Substitutions in a minibinder against a Marinobacter DUF4864 domain-containing protein

The target was the DUF4864 domain-containing protein from Marinobacter.

Target sequence: MLLLNTLCRQALVRTLVAVCLFSAGSSVWADGREQAVRDTILSQIEAFAIDDAEAAWSYASDAIQAQFGSPDVFISMVRQRYPAIYRATEIEFRELVPHDGFVVQTVRFKGPQGGLWDSVYTLTEQEDGWHIGGVALKQANLGI

Starting binder sequence: SEEVLEIAKEVFEEAKEFVKKIKNEELKEIMQGKLEKVESYNGNDEAYLYNAFKLSFILELVEFIELQEEQ

Predicted structure:
Amino acid sequence: MLLLNTLCRQALVRTLVAVCLFSAGSSVWADGREQAVRDTILSQIEAFAIDDAEAAWSYASDAIQAQFGSPDVFISMVRQRYPAIYRATEIEFRELVPHDGFVVQTVRFKGPQGGLWDSVYTLTEQEDGWHIGGVALKQANLGI
Amino acid sequence: SEEVLEIAKEVFEEAKEFVKKIKNEELKEIMQGKLEKVESYNGNDEAYLYNAFKLSFILELVEFIELQEEQ
């Protein structure tokens, strides 16, 4: 009884420490692209939060910019159609899936009214960094 | 990646329904052409995924524009 509890606690602590050390070292090398993609999405969301239309616009791909025509149209559409992104209160990056010529990043948002939303971002790497090429957003199914 | 493809297919089915409801006939015809282009990538999952999510985002712009016209 006592021996089992002690061994479980010590094994758990040692495993946790080892995982943290490996994750920190490996994360620096393995996560360069992952961090750049996350930073792009976070920077755009920060631009929404302070209503910096030019900054928010700058993270969209050339193709998306061509469709919208202006930063003001872009941010106005996002405000109206994507409130869970525009005023997200929590952001959870889930999975990054590399593809040929783009990446897919899934992100869960908590919206300003507390609802959970699942999103899929596509991003392409352009001359000056990563740009967002598409977003789909769906309210999370709560099973009610 | 199979989950993402399933989401892309759902998004594409929603896009087809939305295009039927577009009021501006010229814009509807343009968006029908984009739907056909995305459908032509069926069998090439990477092209399908990228273009389905791009079209979904563009259609939100279309809906935003038509809502502004309705006041």

All structures and binding effects described here were predicted by computation, and none was measured in the laboratory.

Trial 1. The binder substitution L49G came out far behind in the prediction compared with the template, meaning the best design so far, which at this point was the starting sequence. L49, in the binder's third helix, had only grazed target H99 and F102, and glycine kept no steady contact. Binder F57 gained a contact with target G134. The small loss at the interface hardly explained so large an effect. Glycine favors helices poorly, and removing the leucine may also have weakened the binder's own packing.

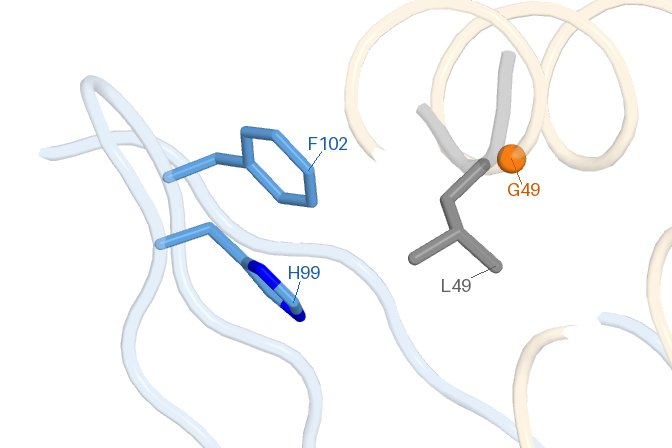
Binder substitution L49G beside target H99 and F102, with the old side chain in gray, the new one in orange and target residues in blue. Throughout, dashed lines are the polar contacts of just the one model drawn; the description keeps to bonds found in a majority of the models.

Trial 2. E60N was predicted to destabilize the complex. In the third helix, binder E60 had packed against target M77 and Y82 and formed a salt bridge with target R81. Asparagine touched all three residues and made hydrogen bonds to R81 and Y82, but it was shorter and uncharged. The new hydrogen bonds apparently did not make up for the lost charge pair.

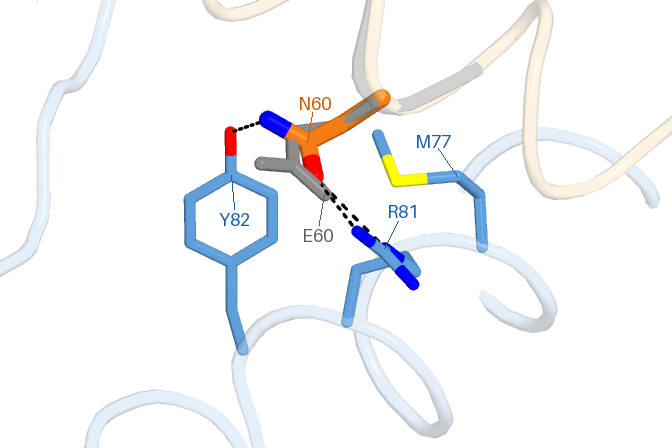
Binder substitution E60N with target M77, R81 and Y82.

Trial 3. With L61A, the design was far inferior by the score. Binder L61, also in the third helix, had rested against target F68. Alanine still reached that ring, while the hydrogen bond from binder Q68 to target Q80 disappeared. A methyl group buries much less nonpolar surface than a leucine side chain, so the contact probably survived in a much weaker form.

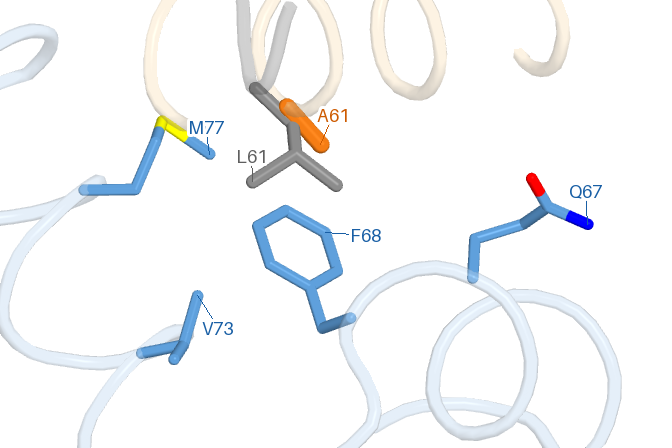
Binder substitution L61A with target Q67, F68, V73 and M77.

Trial 4. L67Q came out about level with the template in the prediction and was not kept. Binder L67, near the end of the third helix, had made only marginal contact with target Q80 and R81. Glutamine formed a hydrogen bond to Q80. Elsewhere, binder L49 settled against target F102, and binder E3 came close to the like-charged target E95. A hydrogen bond at the edge of an interface competes with water, which may be why it brought no net benefit.

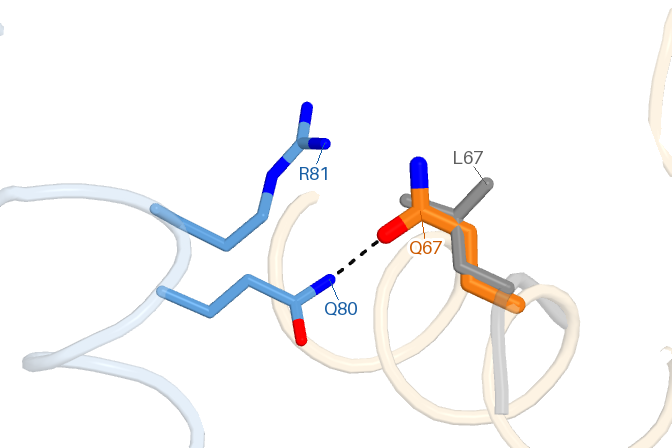
Binder substitution L67Q with target Q80 and R81.

Trial 5. Y50I+K54H+E63W, all in the third helix, came out behind in the prediction. Binder Y50 had lain across F102, T122 and T124 on the target's strands, whereas isoleucine reached only F102. Binder K54 had been only loosely associated with the target, and histidine there packed against target A63 and I64 and hydrogen-bonded to the backbone of target G133. Tryptophan at binder position 63 still lay against target R81 but could not form the glutamate's salt bridge. The reduced coverage at position 50 was a plausible cost, although the three effects could not be separated.

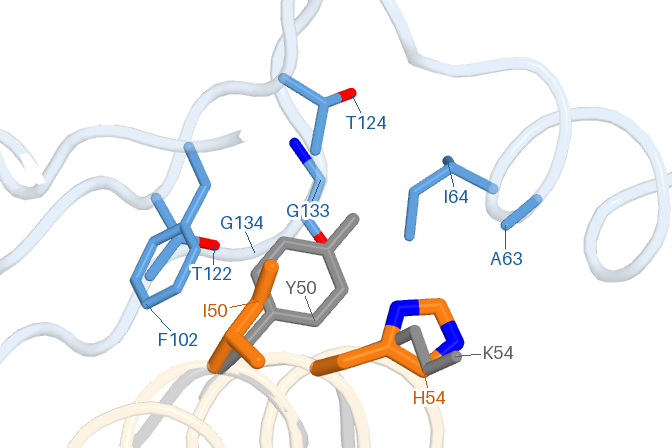
Binder substitutions Y50I and K54H with target A63, I64, F102, T122, T124, G133 and G134.

Trial 6. L67E was predicted to leave the stability of the complex essentially unchanged, and the template was retained. In place of the leucine's glancing contacts, glutamate made a hydrogen bond to target Q80 and a salt bridge with target R81. As in trial 4, added polar contacts at this peripheral position did not pay off, perhaps because both partners were already well solvated.

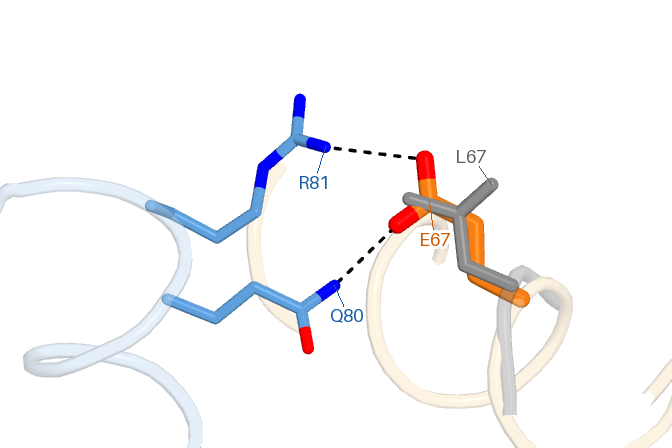
Binder substitution L67E with target Q80 and R81.

Trial 7. The combination E46W+F57Y+L67R was inferior by the score. Binder F57, in the middle of the third helix, had occupied a largely hydrophobic pocket formed by target I64, F68, F74, M77, Y82 and V135. Tyrosine there lost F68 and gained G134, and binder E60 lost its contact with target M77. Tryptophan at binder position 46 preserved the packing on target H99 and F102 but not the glutamate's hydrogen bond to the backbone of target D100. Arginine at binder position 67 placed a positive charge near target R81. The hydroxyl in the pocket, the lost hydrogen bond or the repulsion could each have contributed.

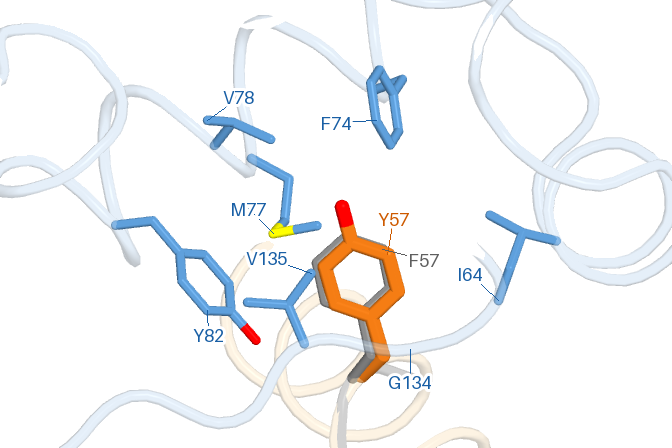
Binder substitution F57Y with target I64, F74, M77, V78, Y82, G134 and V135.

Trial 8. E60F was predicted to destabilize the complex severely. Phenylalanine packed against target R81 and Y82, but the salt bridge and the contact with target M77 were gone, as was the hydrogen bond between binder Q68 and target Q80. Together with trial 2, this suggested that position 60 needed its negative charge, and that a bulky nonpolar ring was a poorer replacement than a small polar group.

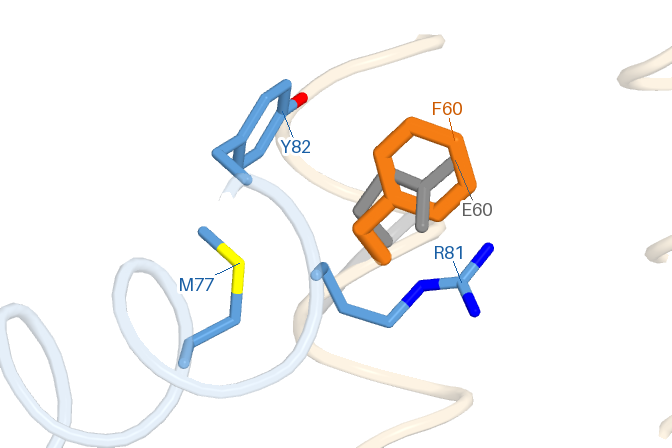
Binder substitution E60F with target M77, R81 and Y82.

Trial 9. K34T+F57I+L67Y was on a par with the template by the score and was not carried forward. Isoleucine at binder position 57 kept target I64, F68 and V135 and added G134, while giving up F74, M77 and Y82. Nearby, binder F53 reached target G134 and formed a backbone-to-backbone hydrogen bond with target V135, whose backbone also bonded to binder S56. Binder E60 lost target M77. Threonine at position 34, in the binder's second helix, dropped the lysine's faint contact with target Q67, and tyrosine at binder position 67 leaned on target Q80. The pocket evidently did not require an aromatic ring, possibly because a smaller residue let the helix lie closer to the target strand.

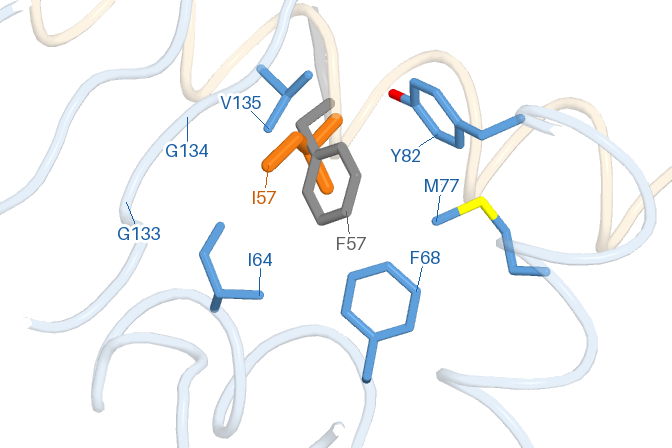
Binder substitution F57I with target I64, F68, M77, Y82, G133, G134 and V135.

Trial 10. K34Q+F57W+E60Y fell far behind in the prediction. The binder could not be placed on the target with confidence, so no new contacts could be read. The set put a larger ring into the pocket held by binder F57, removed the charge with which binder E60 paired with target R81, and altered the marginal binder K34. Trial 8 made the aromatic residue at position 60 a likely contributor, without establishing it as the sole cause.

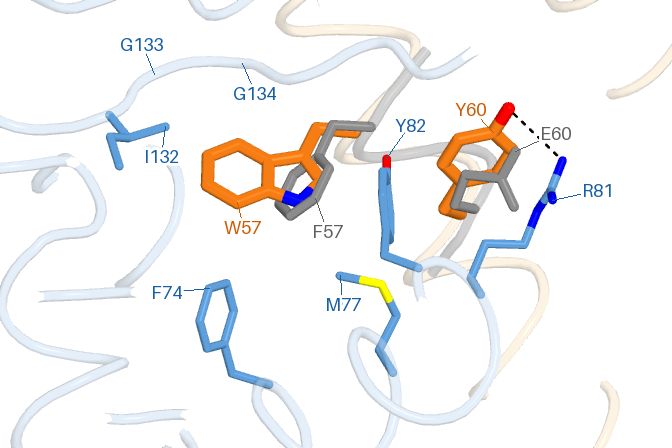
Binder substitutions F57W and E60Y with target F74, M77, R81, Y82, I132, G133 and G134.

Trial 11. For I58Y+L61F+E63S, the prediction was a strong destabilization of the complex. Tyrosine at binder position 58 packed on target Q67, as isoleucine had. Phenylalanine at binder position 61 kept target F68 and extended to V73, and serine at binder position 63 replaced the salt bridge to target R81 with a hydrogen bond. Binder F57 gained target G134, while binder E60 lost target M77. The contacts alone did not account for the size of the drop. Two larger rings on neighboring turns may have crowded the target's helices, but neither was tested alone.

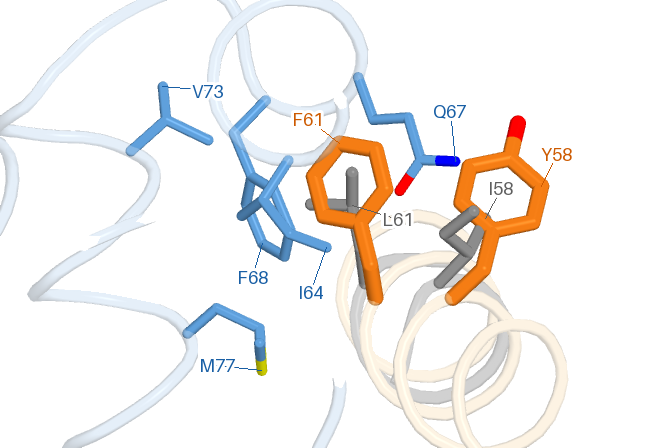
Binder substitutions L61F and I58Y with target I64, Q67, F68, V73 and M77.

Trial 12. F53R+S56T+L61Q proved far inferior by the score, and the modelled binding position was too uncertain for contacts to be assigned. In the template, binder F53 had covered V120, T122 and A136 on the target's strands, binder S56 had brushed target V135 and A136, and binder L61 had packed on target F68. Putting a charged and a polar side chain at two hydrophobic contact sites probably mattered more than the conservative change at position 56, though this trial could not apportion the loss.

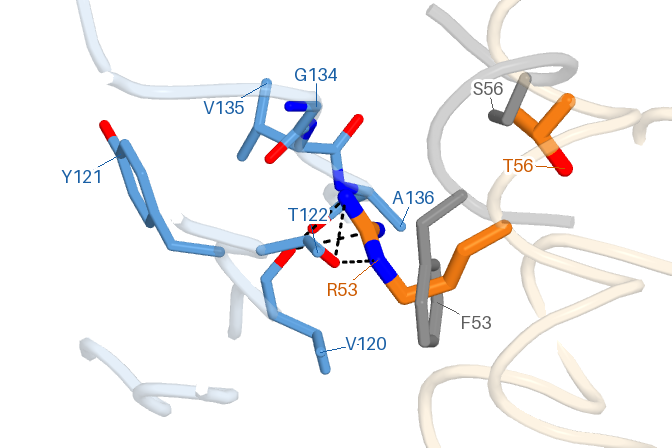
Binder substitutions F53R and S56T with target V120, Y121, T122, G134, V135 and A136.

Trial 13. On its own, F57W came out behind in the prediction. Tryptophan retained target I64, F74, Y82 and V135 and spread onto I132, G133 and G134, but it lost F68 and M77. Binder E60 also lost target M77. The larger ring appeared to sit differently in the pocket, trading hydrophobic side chains for a glycine-rich stretch of strand. Touching more residues did not mean a better fit.

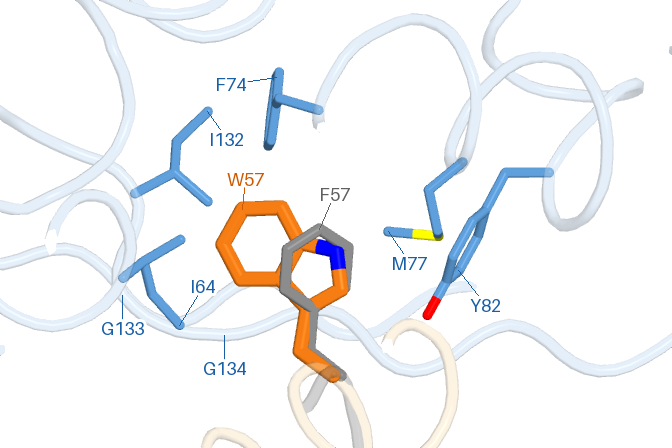
Binder substitution F57W with target I64, F74, M77, Y82, I132, G133 and G134.

Trial 14. L61V was predicted to destabilize the complex greatly. Valine still touched target F68, and binder F57 gained target G134, but binder E60 lost target M77 and binder Q68 lost its hydrogen bond to target Q80. The result echoed L61A and suggested that leucine's length helped seat this end of the helix. Valine's branching next to the backbone, which suits helices less well, may have added to the cost.

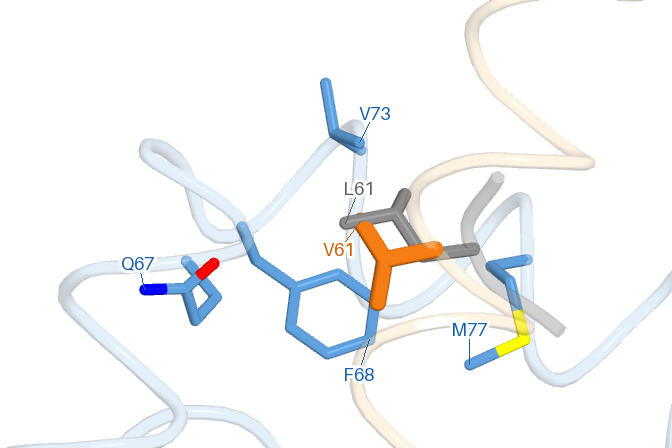
Binder substitution L61V with target Q67, F68, V73 and M77.

Trial 15. E63K was superior by the score, and this design became the template. Binder E63 had packed on target R81 and formed a salt bridge with it. Lysine kept the packing but brought a like charge close to the arginine. Elsewhere, binder K34 gained a hydrogen bond to target Q67, and binder E10 lost its salt bridge with target K138. These contacts did not readily explain the gain. They did indicate that the salt bridge from position 63 was dispensable, so its loss was a doubtful explanation for trials 5 and 11.

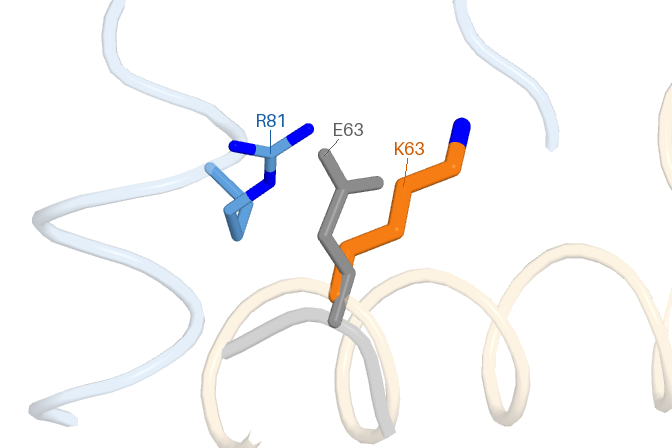
Binder substitution E63K with target R81.

Trial 16. E46A made no clear difference in the prediction, and the E63K template stayed in place. Binder E46, early in the third helix, had packed on target H99 and F102 and hydrogen-bonded to H99 and the backbone of target D100. Alanine kept only the F102 contact, while the salt bridge between binder E10 and target K138 returned. The glutamate's hydrogen bonds seemed to contribute little, unless the restored salt bridge offset their loss.

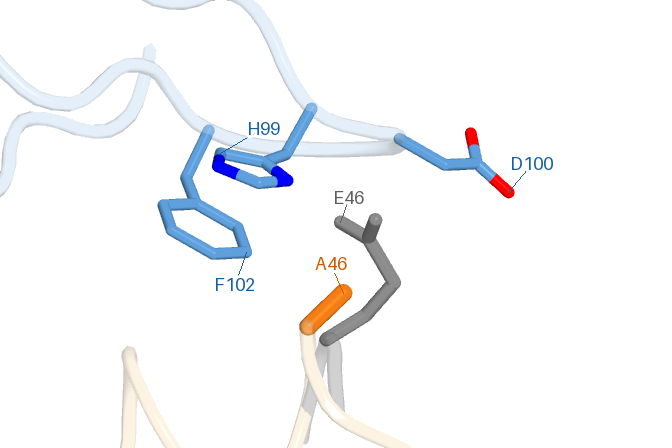
Binder substitution E46A with target H99, D100 and F102.

Trial 17. E46A+F57L+F64Y was predicted to stabilize the complex relative to the E63K template, and all three substitutions were kept. Alanine at binder position 46 again touched only target F102. Leucine at binder position 57 held target I64, F68 and Y82 but released F74, M77 and V135. Tyrosine at binder position 64 covered target S76, M77, Q80 and R81, as phenylalanine had. Binder F53 gained target G134 and binder K54 gained target I64, whereas binder Y50 lost target T122, and binder E60 and L61 lost target M77. Because E46A alone had been neutral, the gain probably came from F57L, F64Y or their interplay. As in trial 9, a smaller residue in the pocket may have let its neighbors settle closer, while the tyrosine hydroxyl may have suited the partly polar surface beneath it.

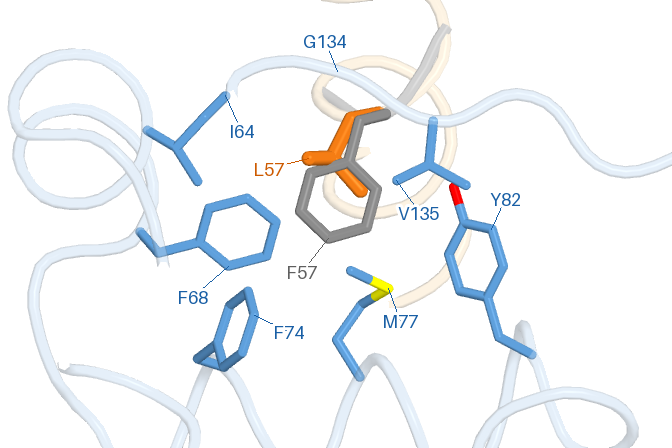
Binder substitution F57L with target I64, F68, F74, M77, Y82, G134 and V135.

The best design overall was that of trial 17, which carried E46A+F57L+E63K+F64Y. It came out far ahead of the starting design in the prediction, and its interface was modelled with confidence.

Final binder sequence: SEEVLEIAKEVFEEAKEFVKKIKNEELKEIMQGKLEKVESYNGNDAAYLYNAFKLSLILELVKYIELQEEQ

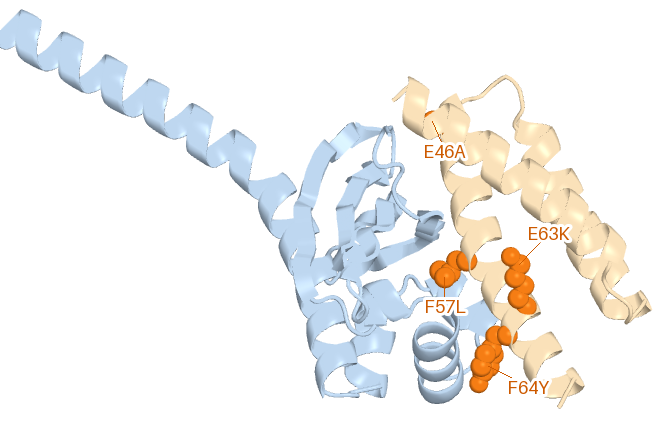
The whole final complex, with the target in pale blue, the binder in pale orange and the side chains that differ from the start as orange spheres.

For this target, the predictions favor a binder whose third helix spans both the strands and the adjoining helices. On the strand side, they favor keeping aromatic residues at binder positions 50 and 53, with Y50 on target F102 and T124, and F53 on target V120, T122, G134 and A136, although both were changed only in combinations. In the final model, binder F53 and S56 also hydrogen-bond to the backbone of target V135, and V4 and I7 of the binder's first helix cover target V104 and V120. Binder position 57 is best served by a moderately sized hydrophobic side chain, such as leucine, against target I64, F68 and Y82.

On the helical side, the predictions favor leucine at binder position 61 against target F68 and glutamate at binder position 60 paired with target R81. The best design also has tyrosine at binder position 64, over target S76, M77, Q80 and R81, and lysine at binder position 63, which is preferred to glutamate for reasons that remain unclear. Binder position 46 tolerates alanine, and extra polar contacts from binder position 67 bring no predicted gain. The binder changes to avoid are glycine at 49, tryptophan at 57, loss of the acid at 60 and a shorter side chain at 61. Less certainly, the predictions also disfavor arginine at 53 and glutamine or phenylalanine at 61.